# Shaping a minibinder against a transcriptional regulator

A phenylalanine on one of the target's helices is the landmark of this site, with a tryptophan and several acidic side chains nearby. The target is a transcriptional regulator, possibly just one domain of it, and the binder is a three-helix protein of 66 residues. Every structure and outcome described here comes from computation, not from measurement.

Target sequence: MCVQSDIYTNKRNKKQKKRSKKKMKKETLKQLEIETKACKHYAERAREKAKEGNISAAIDLLDIAQTAKTCADRAHEELWKVTNGKLNDKEFKTFAEAETLNAAIQKAYQAIKAARK

Starting binder: QREQRRFAGLPEEKIQLMIDNAQSALDRAIAAGDDSPERRAQIERDRERLEFYQGILRVAREERAQ

Modelled complex:
């Protein structure tokens, strides 16, 4: 068993792992950004359709928004975990927007509820 | 702290929404009743996130009071 070979292999694996982790972080942040925007977009459209009286379209759009929120929540949790809570300014801005998705969903839900009355 | 000051310029209403959501996530993680290492780590991360946002709000209010 060659100690020098083991050290070299371990060092190379660490470097590949670090680059893979950085790539995963960038992809997770991009996913979070995309899903956050999608959730807000579809929640807003659901509110609009509810106010127009088109309850069926509003429900369909809210379902899409809720799916996007589920995906955003997974990316959000993974990003916090991977960064150990140390976010740069760009990451934090995306993170902070994701924290408002529940409010956006609730506004759309309340608009649908009001339209059914 | 110094990192909390970086973000204390956010509107207080937005900071409060962030706190509300983080509190909700922490409450759900605790309510799951699962005492696994993964659940404990999630609870700790959620608690740290909540405390960080609460600190941002505290700093924002202090700066406005001058």
């Amino acid at each position: 068993m060659c100690v020098q070979s083991d050290i070299y292999t371990n060092k190379r694996n660490k470097k590949q792992k670090k680059r893979s982790k950085k790539k995963m972080k960038k992809e997770t942040l991009k996913q979070l950004e995309i899903e956050t925007k999608a959730c807000k977009h579809y929640a807003e459209r659901a509110r609009e359709k509810a106010k127009e009286g088109n309850i069926s379209a509003a429900i369909d759009l809210l379902d899409i928004a809720q799916t996007a929120k589920t995906c955003a929540d997974r990316a959000h949790e993974e990003l916090w975990k991977v960064t150990n809570g140390k976010l740069n300014d760009k990451e934090f801005k995306t993170f902070a927007e994701a924290e408002t998705l529940n409010a956006a969903i609730q506004k759309a839900y309340q608009a649908i509820k009001a339209a059914r009355k | 702290q110094r990192e909390q000051r970086r973000f204390a310029g956010l509107p207080e209403e937005k900071i409060q929404l962030m706190i509300d959501n983080a509190q909700s996530a922490l409450d759900r993680a605790i309510a799951a009743g699962d005492d696994s290492p993964e659940r404990r780590a999630q609870i700790e991360r959620d608690r740290e996130r909540l405390e960080f946002y609460q600190g941002i709000l505290r700093v924002a209010r202090e700066e406005r009071a001058q």

At the start, binder residues F7, L10, M18, F52 and I56 gather around that phenylalanine, target F92, while binder N21, R49 and Y53 meet target E99. Each mutant is built on and compared with the baseline, the best design up to that point. All substitutions are in the binder.

## Helix 2 and the loop before it

What does L17->Q do on helix 2? It is predicted to be neutral, and the baseline keeps leucine. L17 rests against target T100, and glutamine holds that contact while also reaching target A103. The position seems able to take a polar side chain of similar size, though the added contact brings no clear gain.

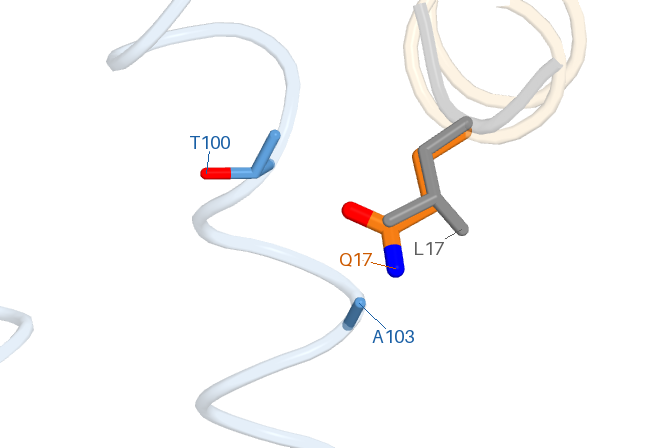
L17->Q beside target T100 and A103, with the old side chain in gray, the new one in orange and target residues in blue. These views use one predicted model apiece and draw its polar contacts as dashes; the description keeps to bonds found in a majority of the models.

How does K14->E fare, one turn earlier on the helix? It comes out behind in the prediction and is dropped. K14 lies against target A96 and forms a salt bridge with target E97, whereas glutamate only grazes target T100. Elsewhere, binder L10 loses target F92 and binder R49 gains target F95. Putting an acid near an acid is a plausible cost.

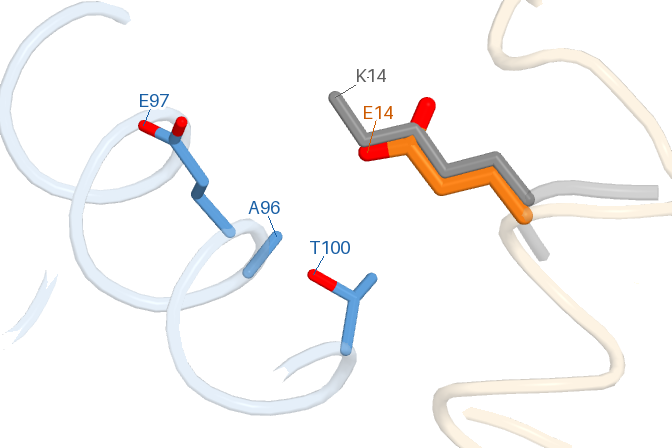
K14->E with target A96, E97 and T100.

And K14->R at the same position? The predicted effect is strongly negative, so lysine stays. The mutant cannot be placed reliably on the target, even though arginine keeps the positive charge. Charge alone therefore cannot explain the preference for lysine. Its slimmer shape may suit the space by target A96 and E97, but no contacts confirm this.

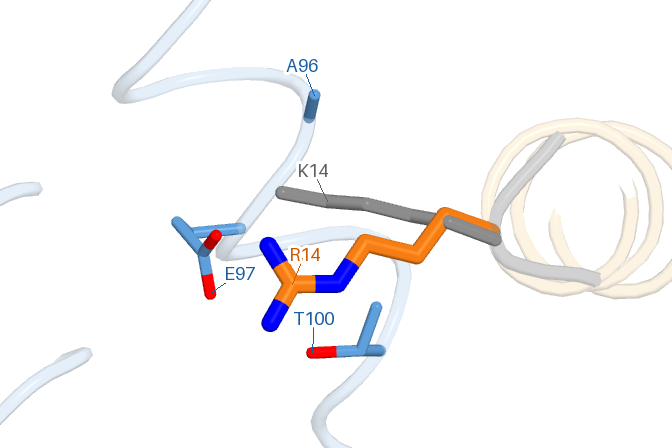
K14->R laid onto the baseline pose, with target A96, E97 and T100.

What follows from L10->S in the loop before helix 2? This is computed to be highly unfavorable and is not kept. Leucine leans on target F92, while the serine mutant has no dependable binding pose. A short, polar side chain probably offers too little nonpolar surface to cover the ring or to support the neighboring binder residues.

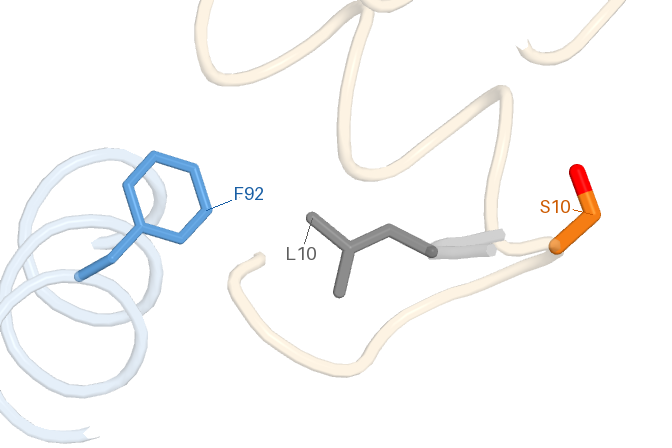
L10->S laid onto the baseline pose, with target F92.

## Helix 3 and the surroundings of target W80 and F92

What is the effect of E48->A on helix 3? The mutant is expected to be a stronger binder and becomes the baseline. E48 has no lasting contact with the target, and alanine only brushes target W80. Binder R49 gains contact with target F95, while binder K14 loses target A96. These shifts do not clearly explain the gain. Alanine may steady the helix, or it may help to remove a negative charge near an acidic site.

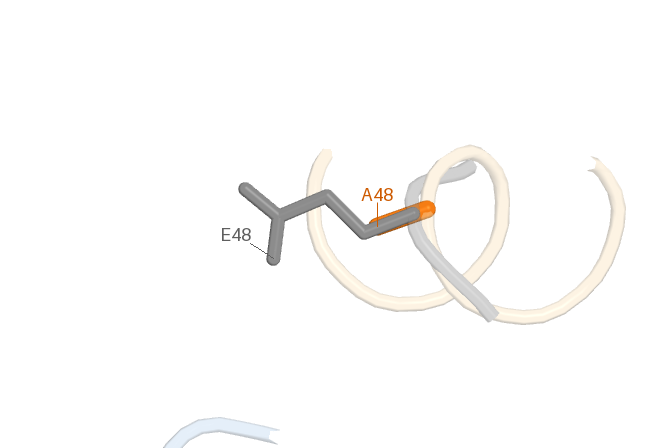
Close-up of E48->A, with no target residue near enough to be drawn.

What about its neighbor, with R49->G? The substitution is predicted to be severely deleterious, and arginine is retained. R49 lies along target H76, W80 and F95 and forms a salt bridge with target E99. With glycine, no reliable complex emerges. The likely cause is the loss of both the aromatic contacts and the charge pairing, perhaps compounded by glycine's tendency to loosen helices.

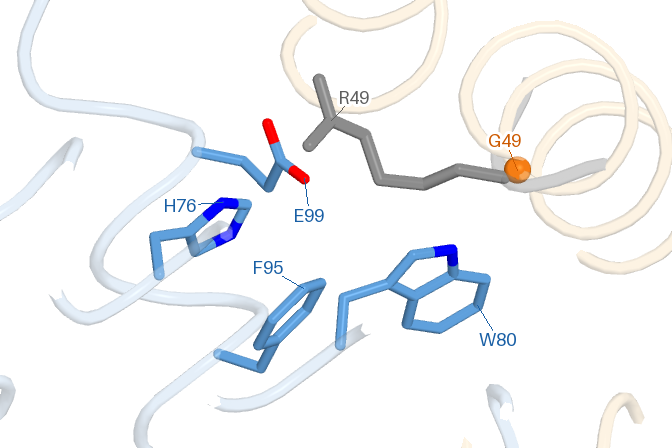
R49->G laid onto the baseline pose, with target H76, W80, F95 and E99.

Back in the loop, how does L10->M compare? It comes out ahead in the prediction and is carried forward. In the baseline, L10 now makes only glancing contact with target F92, and methionine settles against the ring. The gain comes despite a lost salt bridge between binder R45 and target E77. Taken with the serine mutant, this suggests that the position favors a nonpolar side chain with some reach.

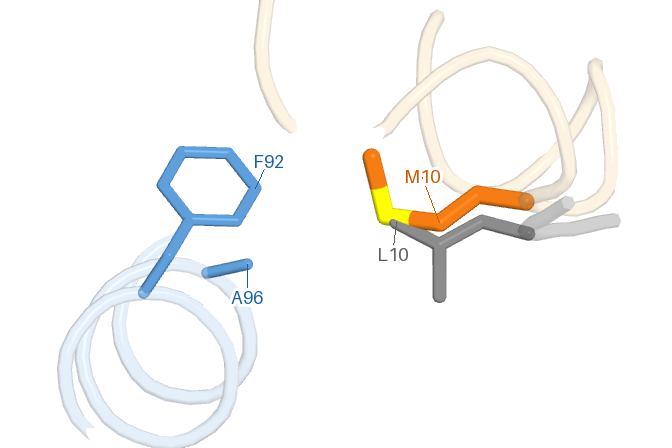
L10->M with target F92 and A96.

What happens with F52->K on helix 3? The mutant is expected to be a much weaker binder and is set aside. F52 sits against target F92, one aromatic ring on another. The lysine mutant adopts a different pose, with K52 forming a salt bridge to target D60, outside the original site. A charge appears poorly suited to the nonpolar cluster, and the new ion pair does not compensate.

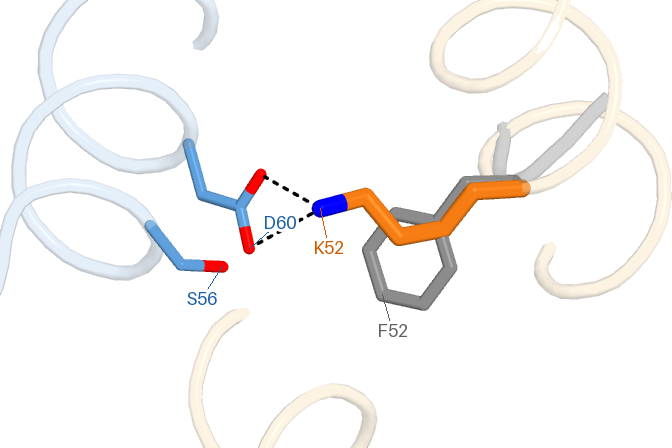
F52->K with target S56 and D60, the old binder laid onto the new pose.

How does the prediction treat R49->Q? It is computed to be very unfavorable, leaving the baseline unchanged. As with glycine, the binder finds no trustworthy placement. Glutamine suits helices and can form hydrogen bonds, so backbone flexibility cannot account for both results. Both replacements lack arginine's length and charge, which probably let it span the target's aromatic residues and pair with target E99.

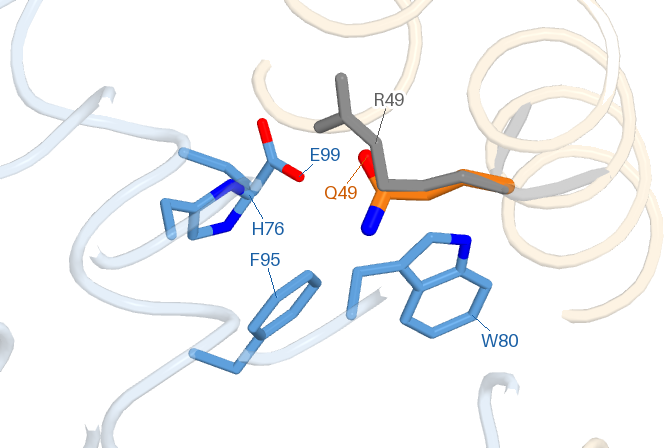
R49->Q laid onto the baseline pose, with target H76, W80, F95 and E99.

## Around target E99 and the G85 loop

What comes of A22->T on helix 2? It falls far behind in the prediction, so alanine remains. A22 makes only marginal contact with target E99, yet the threonine mutant lacks a convincing pose. So light a contact does not explain the loss. There may be little room here, and threonine's branched side chain is also less comfortable in a helix.

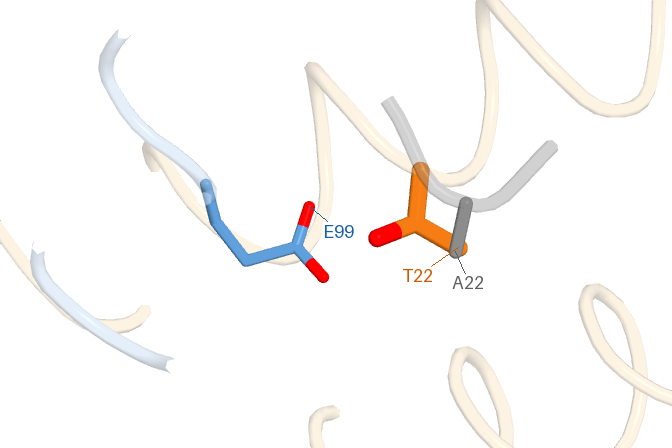
A22->T with target E99.

How do E3->R + D20->A perform together? The pair is predicted to be beneficial, and both substitutions enter the baseline. On helix 1, E3 has no persistent target contact, whereas R3 donates a hydrogen bond to the backbone of target G85. Position 20, on helix 2, stays out of regular contact either way. The new bond may help, as may the removal of two negative charges near an acidic surface. Neither substitution is tested alone, so the credit cannot be divided.

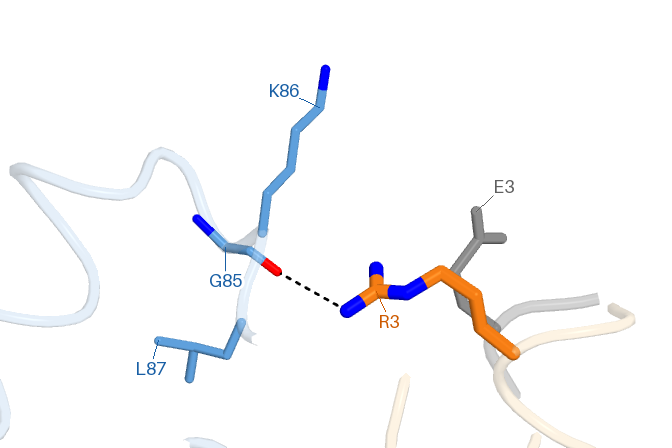
E3->R with target G85, K86 and L87.

What does A22->M bring? Its predicted effect is heavily negative, and it is discarded. The light touch of alanine on target E99 again gives way to a complex that cannot be modelled with confidence. Methionine has no branch near the backbone and favors helices, so the simplest reading of both mutants at this position is that anything much larger than alanine crowds its surroundings.

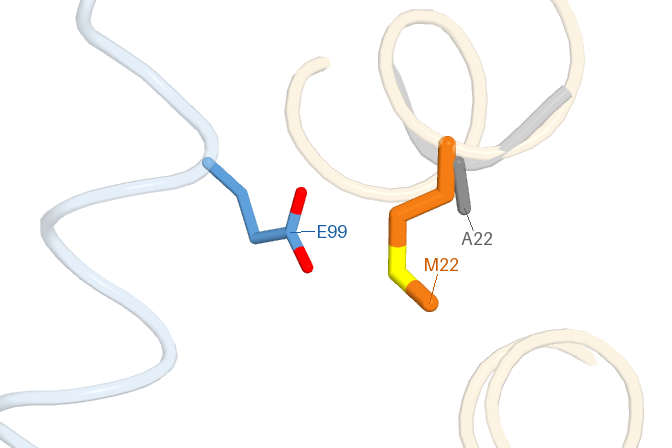
A22->M laid onto the baseline pose, with target E99.

Where does Y53->H on helix 3 leave the design? The mutant is expected to be a weaker binder, and tyrosine stays. Y53 rests against target F92 and E99 and hydrogen-bonds to the latter. Histidine preserves the F92 contact and the hydrogen bond but no longer lies snugly against E99. The smaller ring probably fills the space less well.

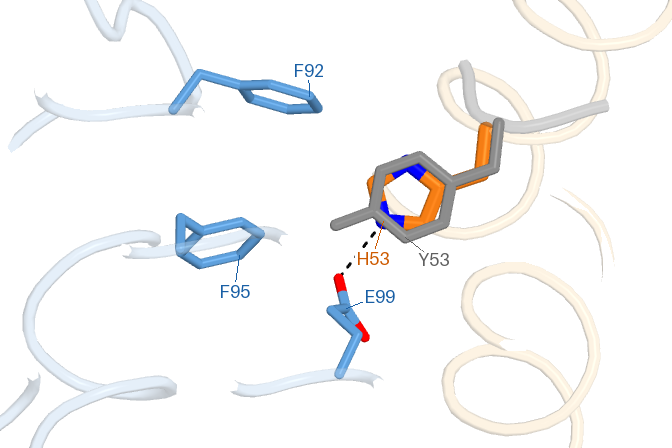
Y53->H with target F92, F95 and E99.

What is the result of R3->I + K14->N? The combination is computed to be strongly unfavorable, and neither substitution is kept. Position 3 trades its hydrogen bond to the target G85 backbone for nonpolar contact with target F92. N14 has no regular target partner, so the salt bridge to target E97 disappears, while binder F7 picks up target K93. The new contacts seem not to repay the lost polar bonds and positive charges, though the two substitutions cannot be judged separately.

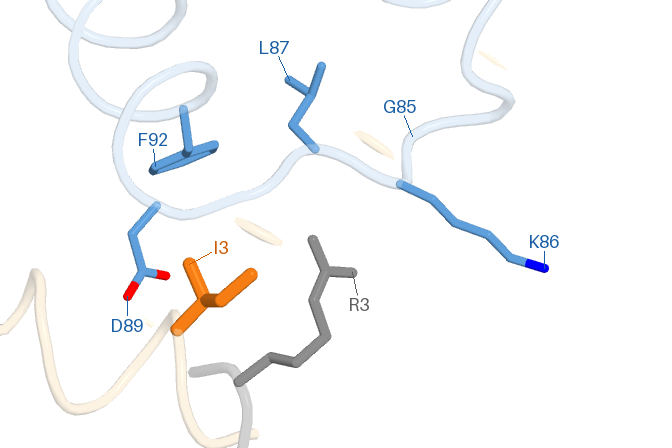
R3->I with target G85, K86, L87, D89 and F92.

## The space between target F92 and H76

How does F52->Y turn out? It is predicted to be highly deleterious and is not adopted. Tyrosine adds only a hydroxyl to the ring that meets target F92, yet the mutant has no well-defined pose. Together with the lysine mutant, this suggests a close-fitting, nonpolar spot where a polar group is costly to bury.

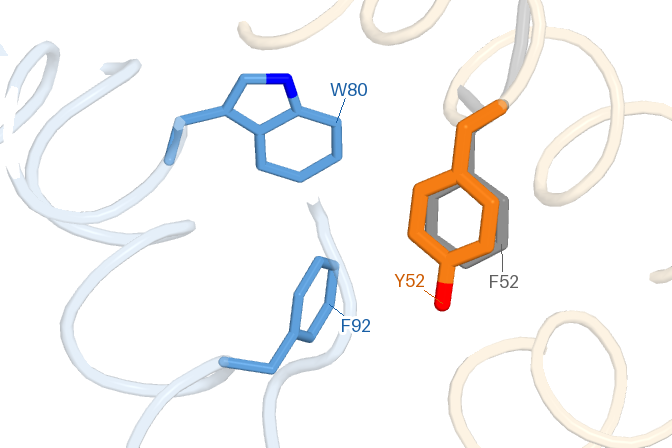
F52->Y with target W80 and F92.

What does N21->Y change on helix 2? The mutant comes out behind in the prediction, so asparagine is kept. N21 touches target E99 and hydrogen-bonds to it. Tyrosine still touches E99, but lies against target H76 and bonds to that residue instead. Binder R3 gains links to target L87 and D89, and binder R45 exchanges its hydrogen bond with the target W80 backbone for one with target N84, easing away from target K81. Binder M18 loses contact with E99. The weakened hold on E99 may outweigh the additions.

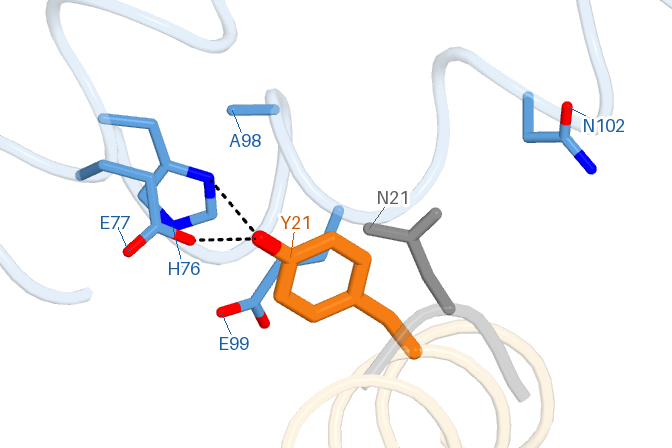
N21->Y with target H76, E77, A98, E99 and N102.

And what of Y53->F? The mutant is expected to be a far weaker binder, and the baseline stands. Without the hydroxyl that bonds to target E99, no credible pose is found, although the ring could in principle still meet target F92. Histidine keeps that bond and costs less, which suggests that the hydrogen bond matters most here, with ring size adding to it.

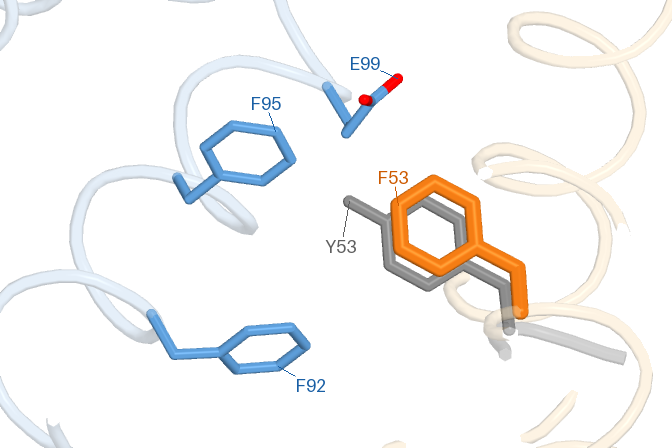
Y53->F with target F92, F95 and E99.

## The interface as a whole

The best design carries E3->R + L10->M + D20->A + E48->A. It comes out far ahead of the start in the prediction, and its interface is modelled with confidence. Binder M10 is not among its steady contacts, so the benefit of that residue may not rest on target F92 alone.

Final binder: QRRQRRFAGMPEEKIQLMIANAQSALDRAIAAGDDSPERRAQIERDRARLEFYQGILRVAREERAQ

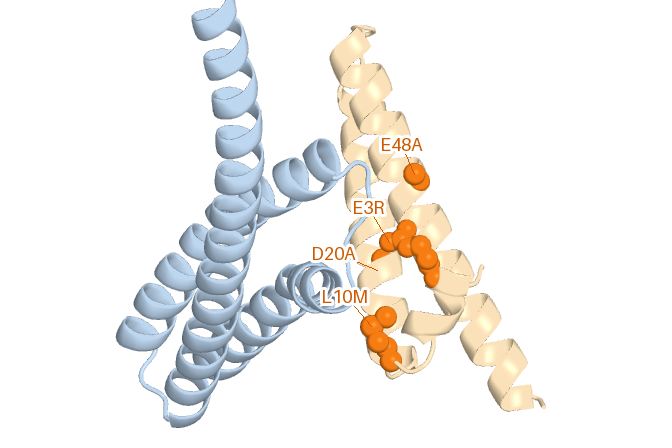
The final complex, with the target in pale blue, the binder in pale orange and the side chains that differ from the start as orange spheres.

The predictions favor a nonpolar cover for target F92, formed by binder F7, M18, F52 and the ring of Y53, with methionine in the loop at position 10. Around target E99 they favor specific polar partners: asparagine at binder position 21, tyrosine at 53, and an arginine at 49 that also lies along target H76, W80 and F95.

At the rim, the favored design pairs binder K14 with target E97 and binder R6 with target D89, while binder R3 reaches the target G85 backbone and binder R45 meets target W80. Binder position 17 accepts leucine or glutamine. Shedding acidic residues at binder positions 3, 20 and 48 goes with better predictions, although only the change at 48 is isolated.

The predictions argue against a polar group at binder position 52, a short polar residue at 10, added bulk at 21 or 22, and the loss of arginine at 49. Even close relatives are disfavored at several positions, including arginine for K14, tyrosine for F52 and phenylalanine for Y53.